One leucine stands out on this target, an HTH luxR-type domain-containing protein: side chains from both the first and third helices of a 65-residue minibinder gather around it. Each ranking and contact here reflects how a structure prediction sees the interface, and none is an experimental measurement.

The target sequence is MKSVPVLLITHDDLLWQHWRALDPVRWLAARGRGLADLQRWREQGRMLVVLDSDLPRLPSWHDPAWQAQFAGLRVVVASPSPNDEQGTQVLGAGALGYCHSYAPATALSQALEVVASGGIWMGRSLVTRLLRLVSERAQDSRSWDNGLLTEREVTVARYAASGQSNAQIADALGITERTVKAHLSAVFDKLEVTDRLQLALRVHGISASADARSQIPS

The starting binder is QEDLEELFRRVLEVGRQLVKASGDPEFREAFEDLMRRVEESGDGDRSEAISTIVLFLYRYVNRNR

This is the structural model for those sequences.
């Protein structure tokens, strides 16, 4: 097996000396000093990179330019002070790994093996944080309506799902109960639900089928 | 340990909820393709599957930032 090229980008000579402990039988280490080296690495048909998060003059991790910078590469970002907020930003920007700069050479090698094979390297707390953020987005939007409802229908559906009567909804919105009933009828048809209970289950992200209470597919 | 299996189940549940909520057929197809690849890995590291799926979902929800 031939050594795999890895570009290690840092201005910090002590960090570079630490990274040189990577097993040279497995990894052919090359040093980079700036983001321009990413383009040269890509042009050589090489993919694997470790990027020092303390490299001077890095753009904010929110900068959309990171998508182009990381395109075609498999980048592990290394930080001397890792934290889940930075990890979230870095992975959102397109990195495939996030680790401590001074991780032992064996741990860095493990991260590189995972990322080189197409995997993702991140700690469990970061996994949990990302999952929470995804869950919040799935709950926050009009996701339960799948884009089927008008704005007025969404409003009426939310009130009904919260247990308000047609009269209460009519009063809150300054419309008639007849109009509320018409909106709810359209909501039921568009969401393919049959009653207020099913609507509430749909709006609150719970299974719409009472008959399915025995098992949820794993 | 058993915590990995529970986390994996939770990740799949959140993924299915997001796919349904999005109403986006391209995203649904991409998620289903990802699930096939995870299943085809067979004995693959559960932790690696979790990380891959979670980042895929996160990048989708963050796509317009």
């Amino acid at each position: 097996m031939k050594s795999v090229p890895v570009l290690l980008i840092t201005h910090d000579d002590l960090l570079w000396q630490h990274w040189r402990a990577l097993d040279p039988v497995r990894w052919l280490a090359a040093r980079g000093r700036g983001l321009a080296d990413l383009q040269r690495w890509r042009e050589q048909g090489r993919m694997l990179v470790v990027l020092d998060s303390d490299l001077p003059r890095l753009p904010s991790w929110h900068d959309p330019a990171w998508q182009a910078q990381f395109a075609g590469l498999r980048v592990v970002v290394a930080s001397p002070s890792p934290n889940d907020e930075q990890g979230t930003q870095v992975l959102g920007a397109g990195a495939l790994g996030y680790c401590h700069s001074y991780a032992p050479a064996t741990a860095l090698s493990q991260a590189l093996e995972v990322v080189a094979s197409g995997g993702i390297w991140m700690g469990r707390s970061l996994v949990t944080r990302l999952l929470r953020l995804v869950s919040e987005r799935a709950q926050d939007s009009r996701s339960w309506d799948n884009g089927l409802l008008t704005e007025r229908e969404v409003t009426v559906a939310r009130y009904a799902a919260s247990g308000q009567s047609n009269a209460q909804i009519a009063d809150a919105l300054g419309i008639t109960e007849r109009t509320v009933k018409a909106h709810l009828s359209a909501v039921f048809d568009k969401l393919e639900v049959t009653d207020r209970l099913q609507l509430a289950l749909r709006v609150h992200g719970i299974s719409a089928s009472a008959d399915a209470r025995s098992q949820i597919p794993s | 340990q058993e915590d990995l299996e529970e986390l994996f189940r939770r990740v799949l549940e959140v993924g299915r909820q997001l796919v349904k909520a999005s109403g986006d057929p391209e995203f649904r197809e991409a998620f289903e393709d990802l699930m096939r690849r995870v299943e085809e890995s067979g004995d693959g590291d559960r932790s690696e599957a979790i990380s891959t799926i979670v980042l895929f979902l996160y990048r989708y929800v963050n796509r317009n930032r």

That leucine is the target's L131, part of a largely hydrophobic helical face with L130 and V134. Beside it lie the target's L91 and I120 and a loop running from G94 to L96. Each step mutates the baseline, the best design so far, and a mutation carries forward only when its design becomes the new baseline.

What does L55F do on the binder's third helix? The design ranks about the same, so leucine stays. Phenylalanine keeps the contacts with the target's L91 and I120 and adds L96. Meanwhile, the binder's R59 loses its hydrogen bond to the L91 backbone and its Y58 leaves the target's L133, which may offset the extra packing.

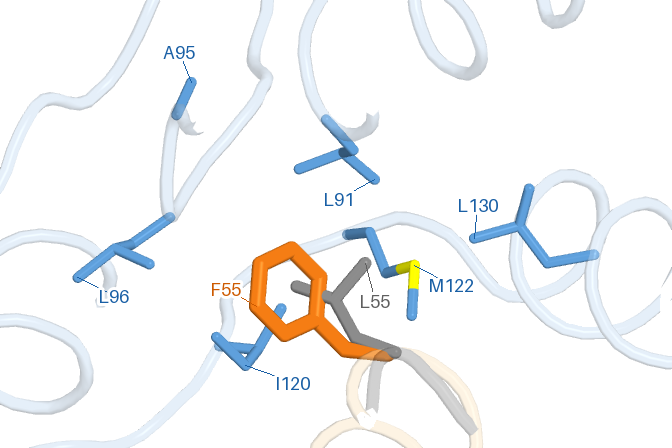
L55F beside target L91, L96 and I120, with the old side chain in gray, the new one in orange and target residues in blue. Only one of the repeated predictions is pictured each time, with dashes for its possible hydrogen bonds; only those that persist from model to model count as bonds in the text.

How does V14L fare on the first helix? It ranks level with the baseline and is set aside. Valine lies against the target's L131, V134 and S135, while the longer leucine holds only V134. The reduced contact carries no evident cost.

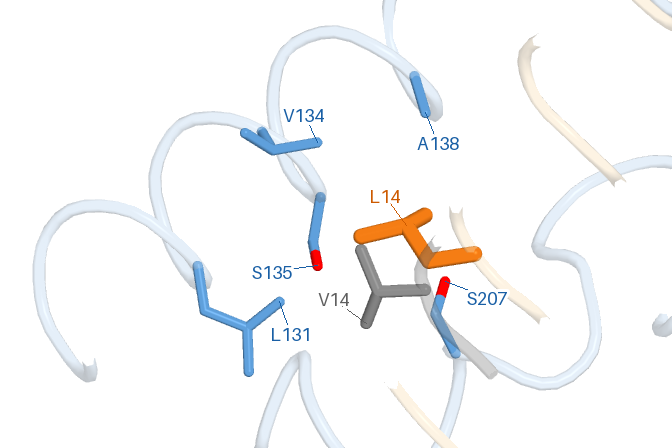
V14L with target L131, V134 and S135.

And V14H, at the same position? This ranks lower. Histidine keeps the target's L131 and forms a hydrogen bond to S135, but lets go of V134. Elsewhere, the binder's N62 gains a hydrogen bond to the target's R137. The new bonds apparently cannot make up for placing a polar ring on a mostly nonpolar surface.

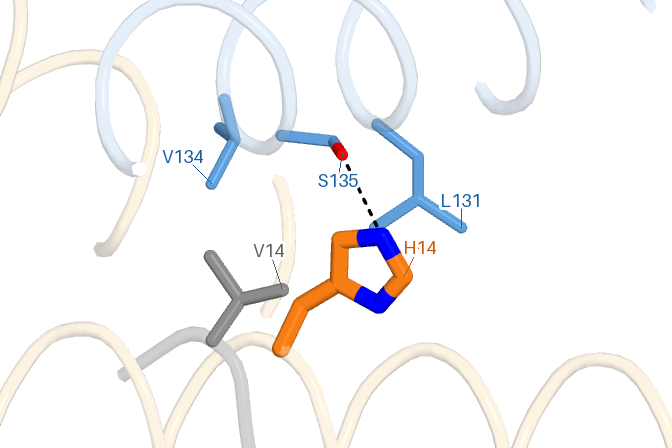
V14H with target L131, V134 and S135.

What comes of L55Y? The design ranks higher and becomes the baseline. Like phenylalanine, tyrosine covers the target's L91, L96 and I120, but it also forms a hydrogen bond to the backbone of A95, a partner the binder's R59 gives up. Since phenylalanine brought no gain, the hydroxyl is the likely difference: the ring meets hydrophobic side chains while its tip pairs with the loop backbone.

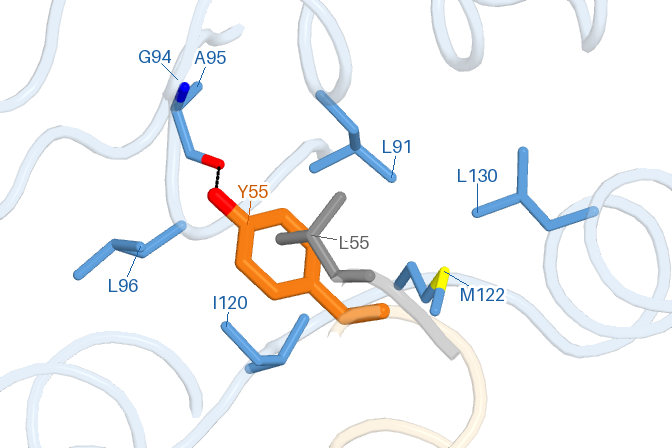
L55Y with target L91, A95, L96 and I120.

Where does V14F leave the design? It ranks far lower. Phenylalanine touches the target's V134 and S135 but not L131, and the binder settles into a different position. Its R10 and L18 come away from the target's L131 and A138, and its V61 loses a backbone hydrogen bond to R137. Taken with histidine and leucine, this suggests that position 14 accepts an aliphatic side chain but has little room for a ring.

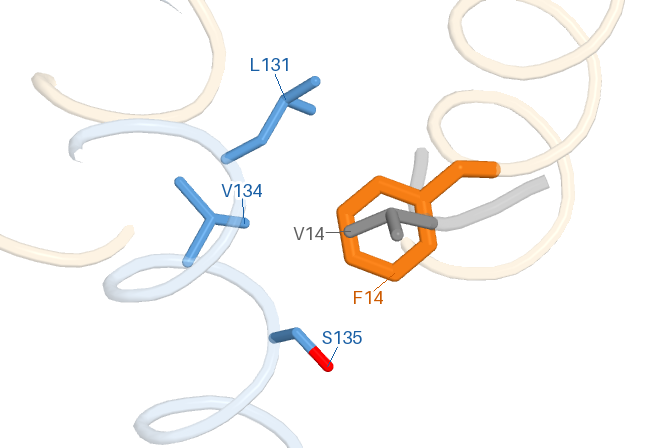
V14F with target L131, V134 and S135.

Does the charge reversal K20E matter? The ranking hardly moves, and lysine stays. Neither side chain makes a lasting contact with the target from this spot on the first helix, so the charge probably has little to act on.

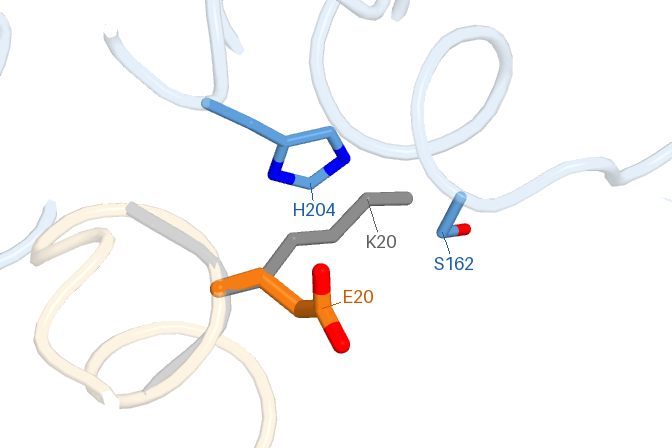
K20E near target S162 and H204, with the old binder overlaid on the new pose.

What about I50L, on the third helix? It ranks lower. Isoleucine only grazes the target's V127, whereas leucine rests against it. The binder's V54 also gains V127, and its Y58 reaches the target's L133. These added contacts do not explain the drop.

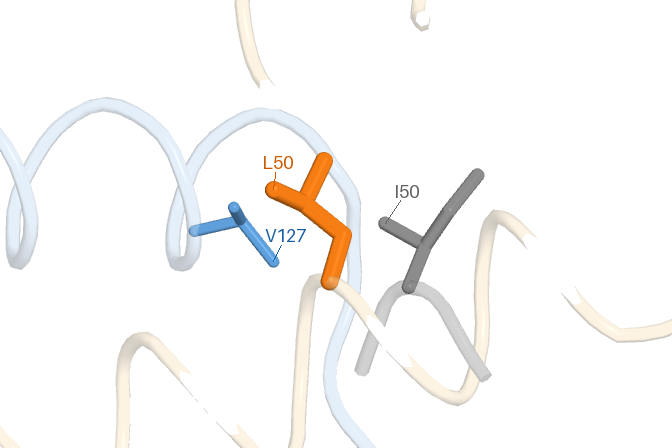
I50L with target V127.

How do L7I+L57F work together? The pair ranks lower. On the first helix, L7 only brushes the target's R124, V127 and L131, while isoleucine sits against R124. On the third, phenylalanine keeps the target's V134 and extends to L131. The binder's placement changes, perhaps because the ring crowds an already surrounded L131, though neither mutation is tested alone.

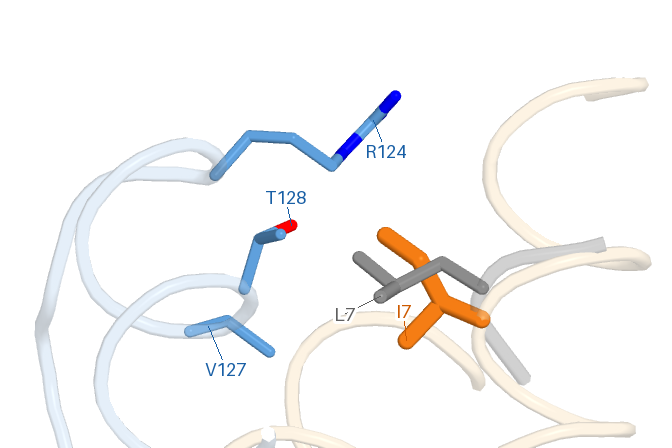
L7I with target R124, V127 and T128, the old binder overlaid on the new pose.

What is the effect of R63L, at the end of the third helix? The rank is essentially unchanged, and arginine stays. It has no regular partner on the target, and leucine merely skims the target's Q67. The binder's N62 and N64 gain hydrogen bonds while its R59 loses one and its S51 leaves the target's M122, seemingly an even exchange.

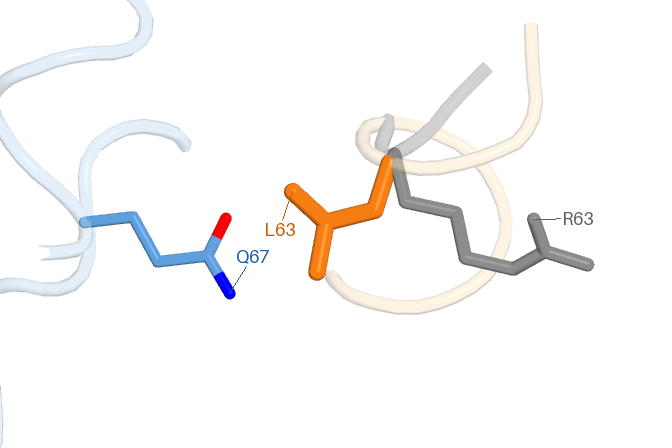
R63L near target Q67, with the old binder overlaid on the new pose.

And N64D, in the binder's tail? It ranks alongside the baseline and is not kept. Neither asparagine nor aspartate engages the target consistently. The binder's S51 again loses the target's M122, with no clear penalty.

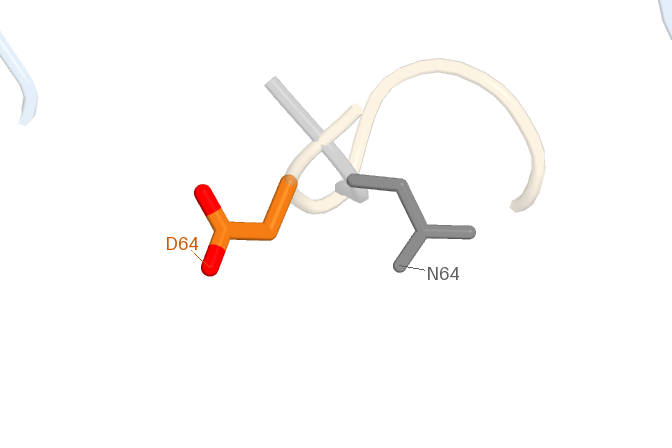
N64D, with the old binder overlaid on the new pose and no target residue close enough to draw.

What happens with S22I+V54T? The design ranks far lower, and the binder shifts on the target. S22, on the first helix, has no persistent contact, and isoleucine only just reaches the target's S141. V54 lies against the target's M122, L130 and L131; threonine keeps L130 and picks up V127 but loses the other two. A hydroxyl in this hydrophobic patch is the likelier cause, although the step cannot separate the mutations.

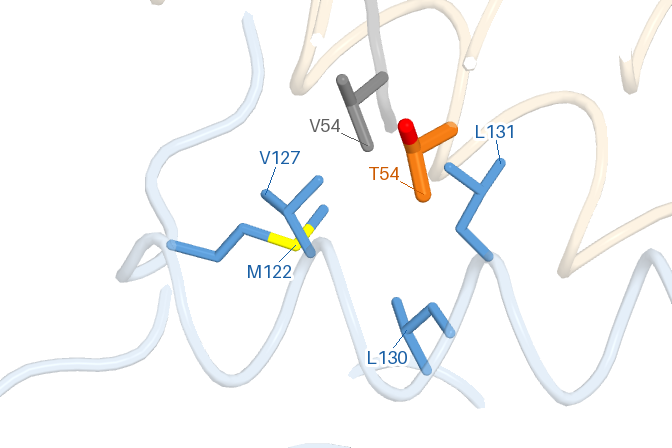
V54T with target M122, V127, L130 and L131.

How does G23S+Y55W compare? It ranks lower. Binder position 23 is in a loop and stays clear of the target with either residue. Tryptophan keeps the target's L91 and I120 and adds G92 and L130, but gives up L96 and the hydrogen bond to A95. The binder's R59 also loses its bond to the L91 backbone. The bigger ring plausibly fits the loop less well, though losing the flexible glycine could contribute.

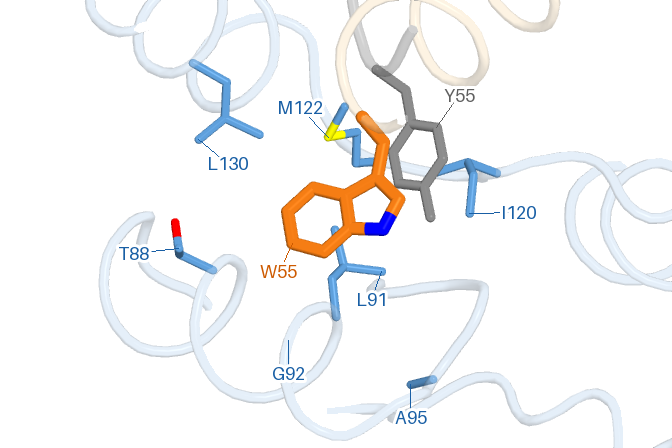
Y55W with target L91, G92, A95, I120 and L130.

What does L4D+Y58F bring? It ranks higher, and both mutations join the baseline. Near the start of the first helix, L4 scarcely meets the target's R124, whereas aspartate forms a salt bridge with it, and the binder's E2 adds a backbone hydrogen bond to the same arginine. On the third helix, phenylalanine keeps tyrosine's contacts with the target's T88, G92 and L130 and trades V134 for L91. Charge pairing and a fully nonpolar ring could each help, but their shares are unknown.

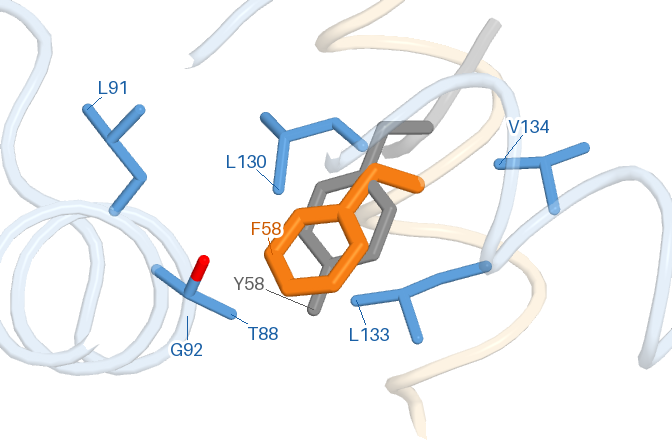
Y58F with target T88, L91, G92, L130 and V134.

Does K20E behave differently on this baseline? No, it again ranks about the same and is left out. Lysine now has glancing contact with the target's R142 and E151, and glutamate holds neither. Such loose contacts appear to count for little.

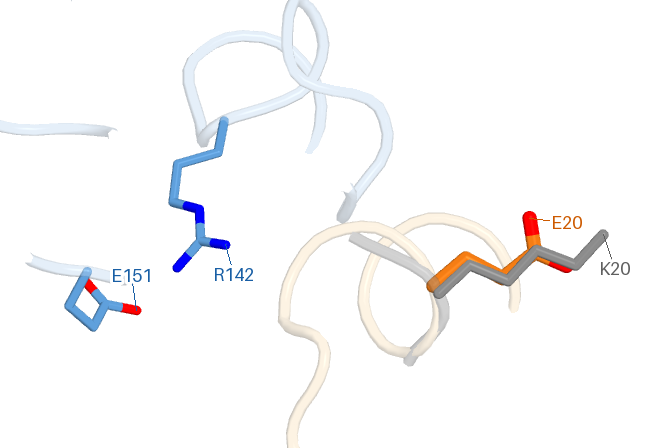
K20E with target R142 and E151.

What follows from V11A+R59W? The design ranks far lower. Alanine still touches the target's L131 from the first helix, though with less side chain than valine. R59 forms hydrogen bonds to the backbone of the target's L91 and G92, and tryptophan loses both, only brushing Q67. The binder's F58 also slips off L91. Those lost bonds are a plausible cause, but the smaller residue at position 11 may share responsibility.

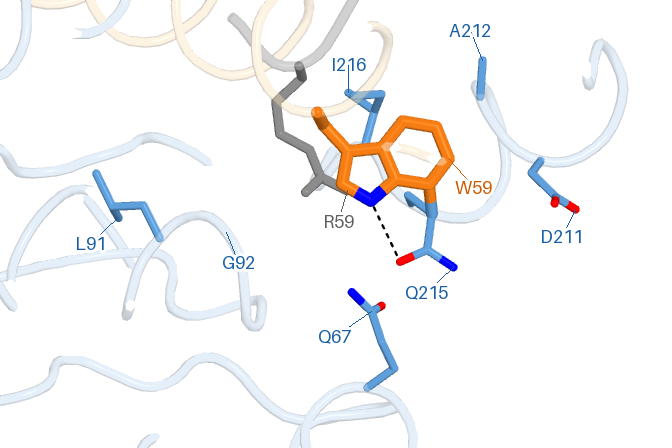
R59W with target Q67, L91 and G92.

Which design is best overall? It is the one carrying L4D+L55Y+Y58F, which ranks higher than the start and has a confidently predicted interface.

Its sequence is QEDDEELFRRVLEVGRQLVKASGDPEFREAFEDLMRRVEESGDGDRSEAISTIVYFLFRYVNRNR

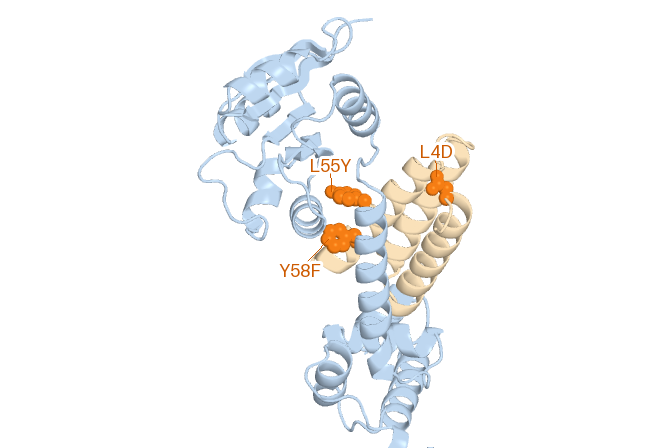
The final complex, with the target in pale blue, the binder in pale orange and side chains that differ from the start as orange spheres.

So what does this target want from a binder? The predictions favor aliphatic side chains on its face around L130, L131 and V134, supplied by the binder's V11, V14, V54, L57 and V61. At binder position 55 they favor tyrosine, which both covers the target's L91, L96 and I120 and bonds to the A95 backbone. The best design also places phenylalanine at 58 and aspartate at 4, opposite the target's R124, a pair supported only jointly. It keeps arginine at 59 to bond with the target's backbone at L91 and G92.

The predictions argue against rings at binder position 14 and leucine at 50. Less certainly, since each came with a second mutation, they disfavor threonine at 54, tryptophan at 55 or 59 and phenylalanine at 57. The changes tried at peripheral positions 20, 63 and 64 make little difference, and extra contacts alone do not ensure a higher rank.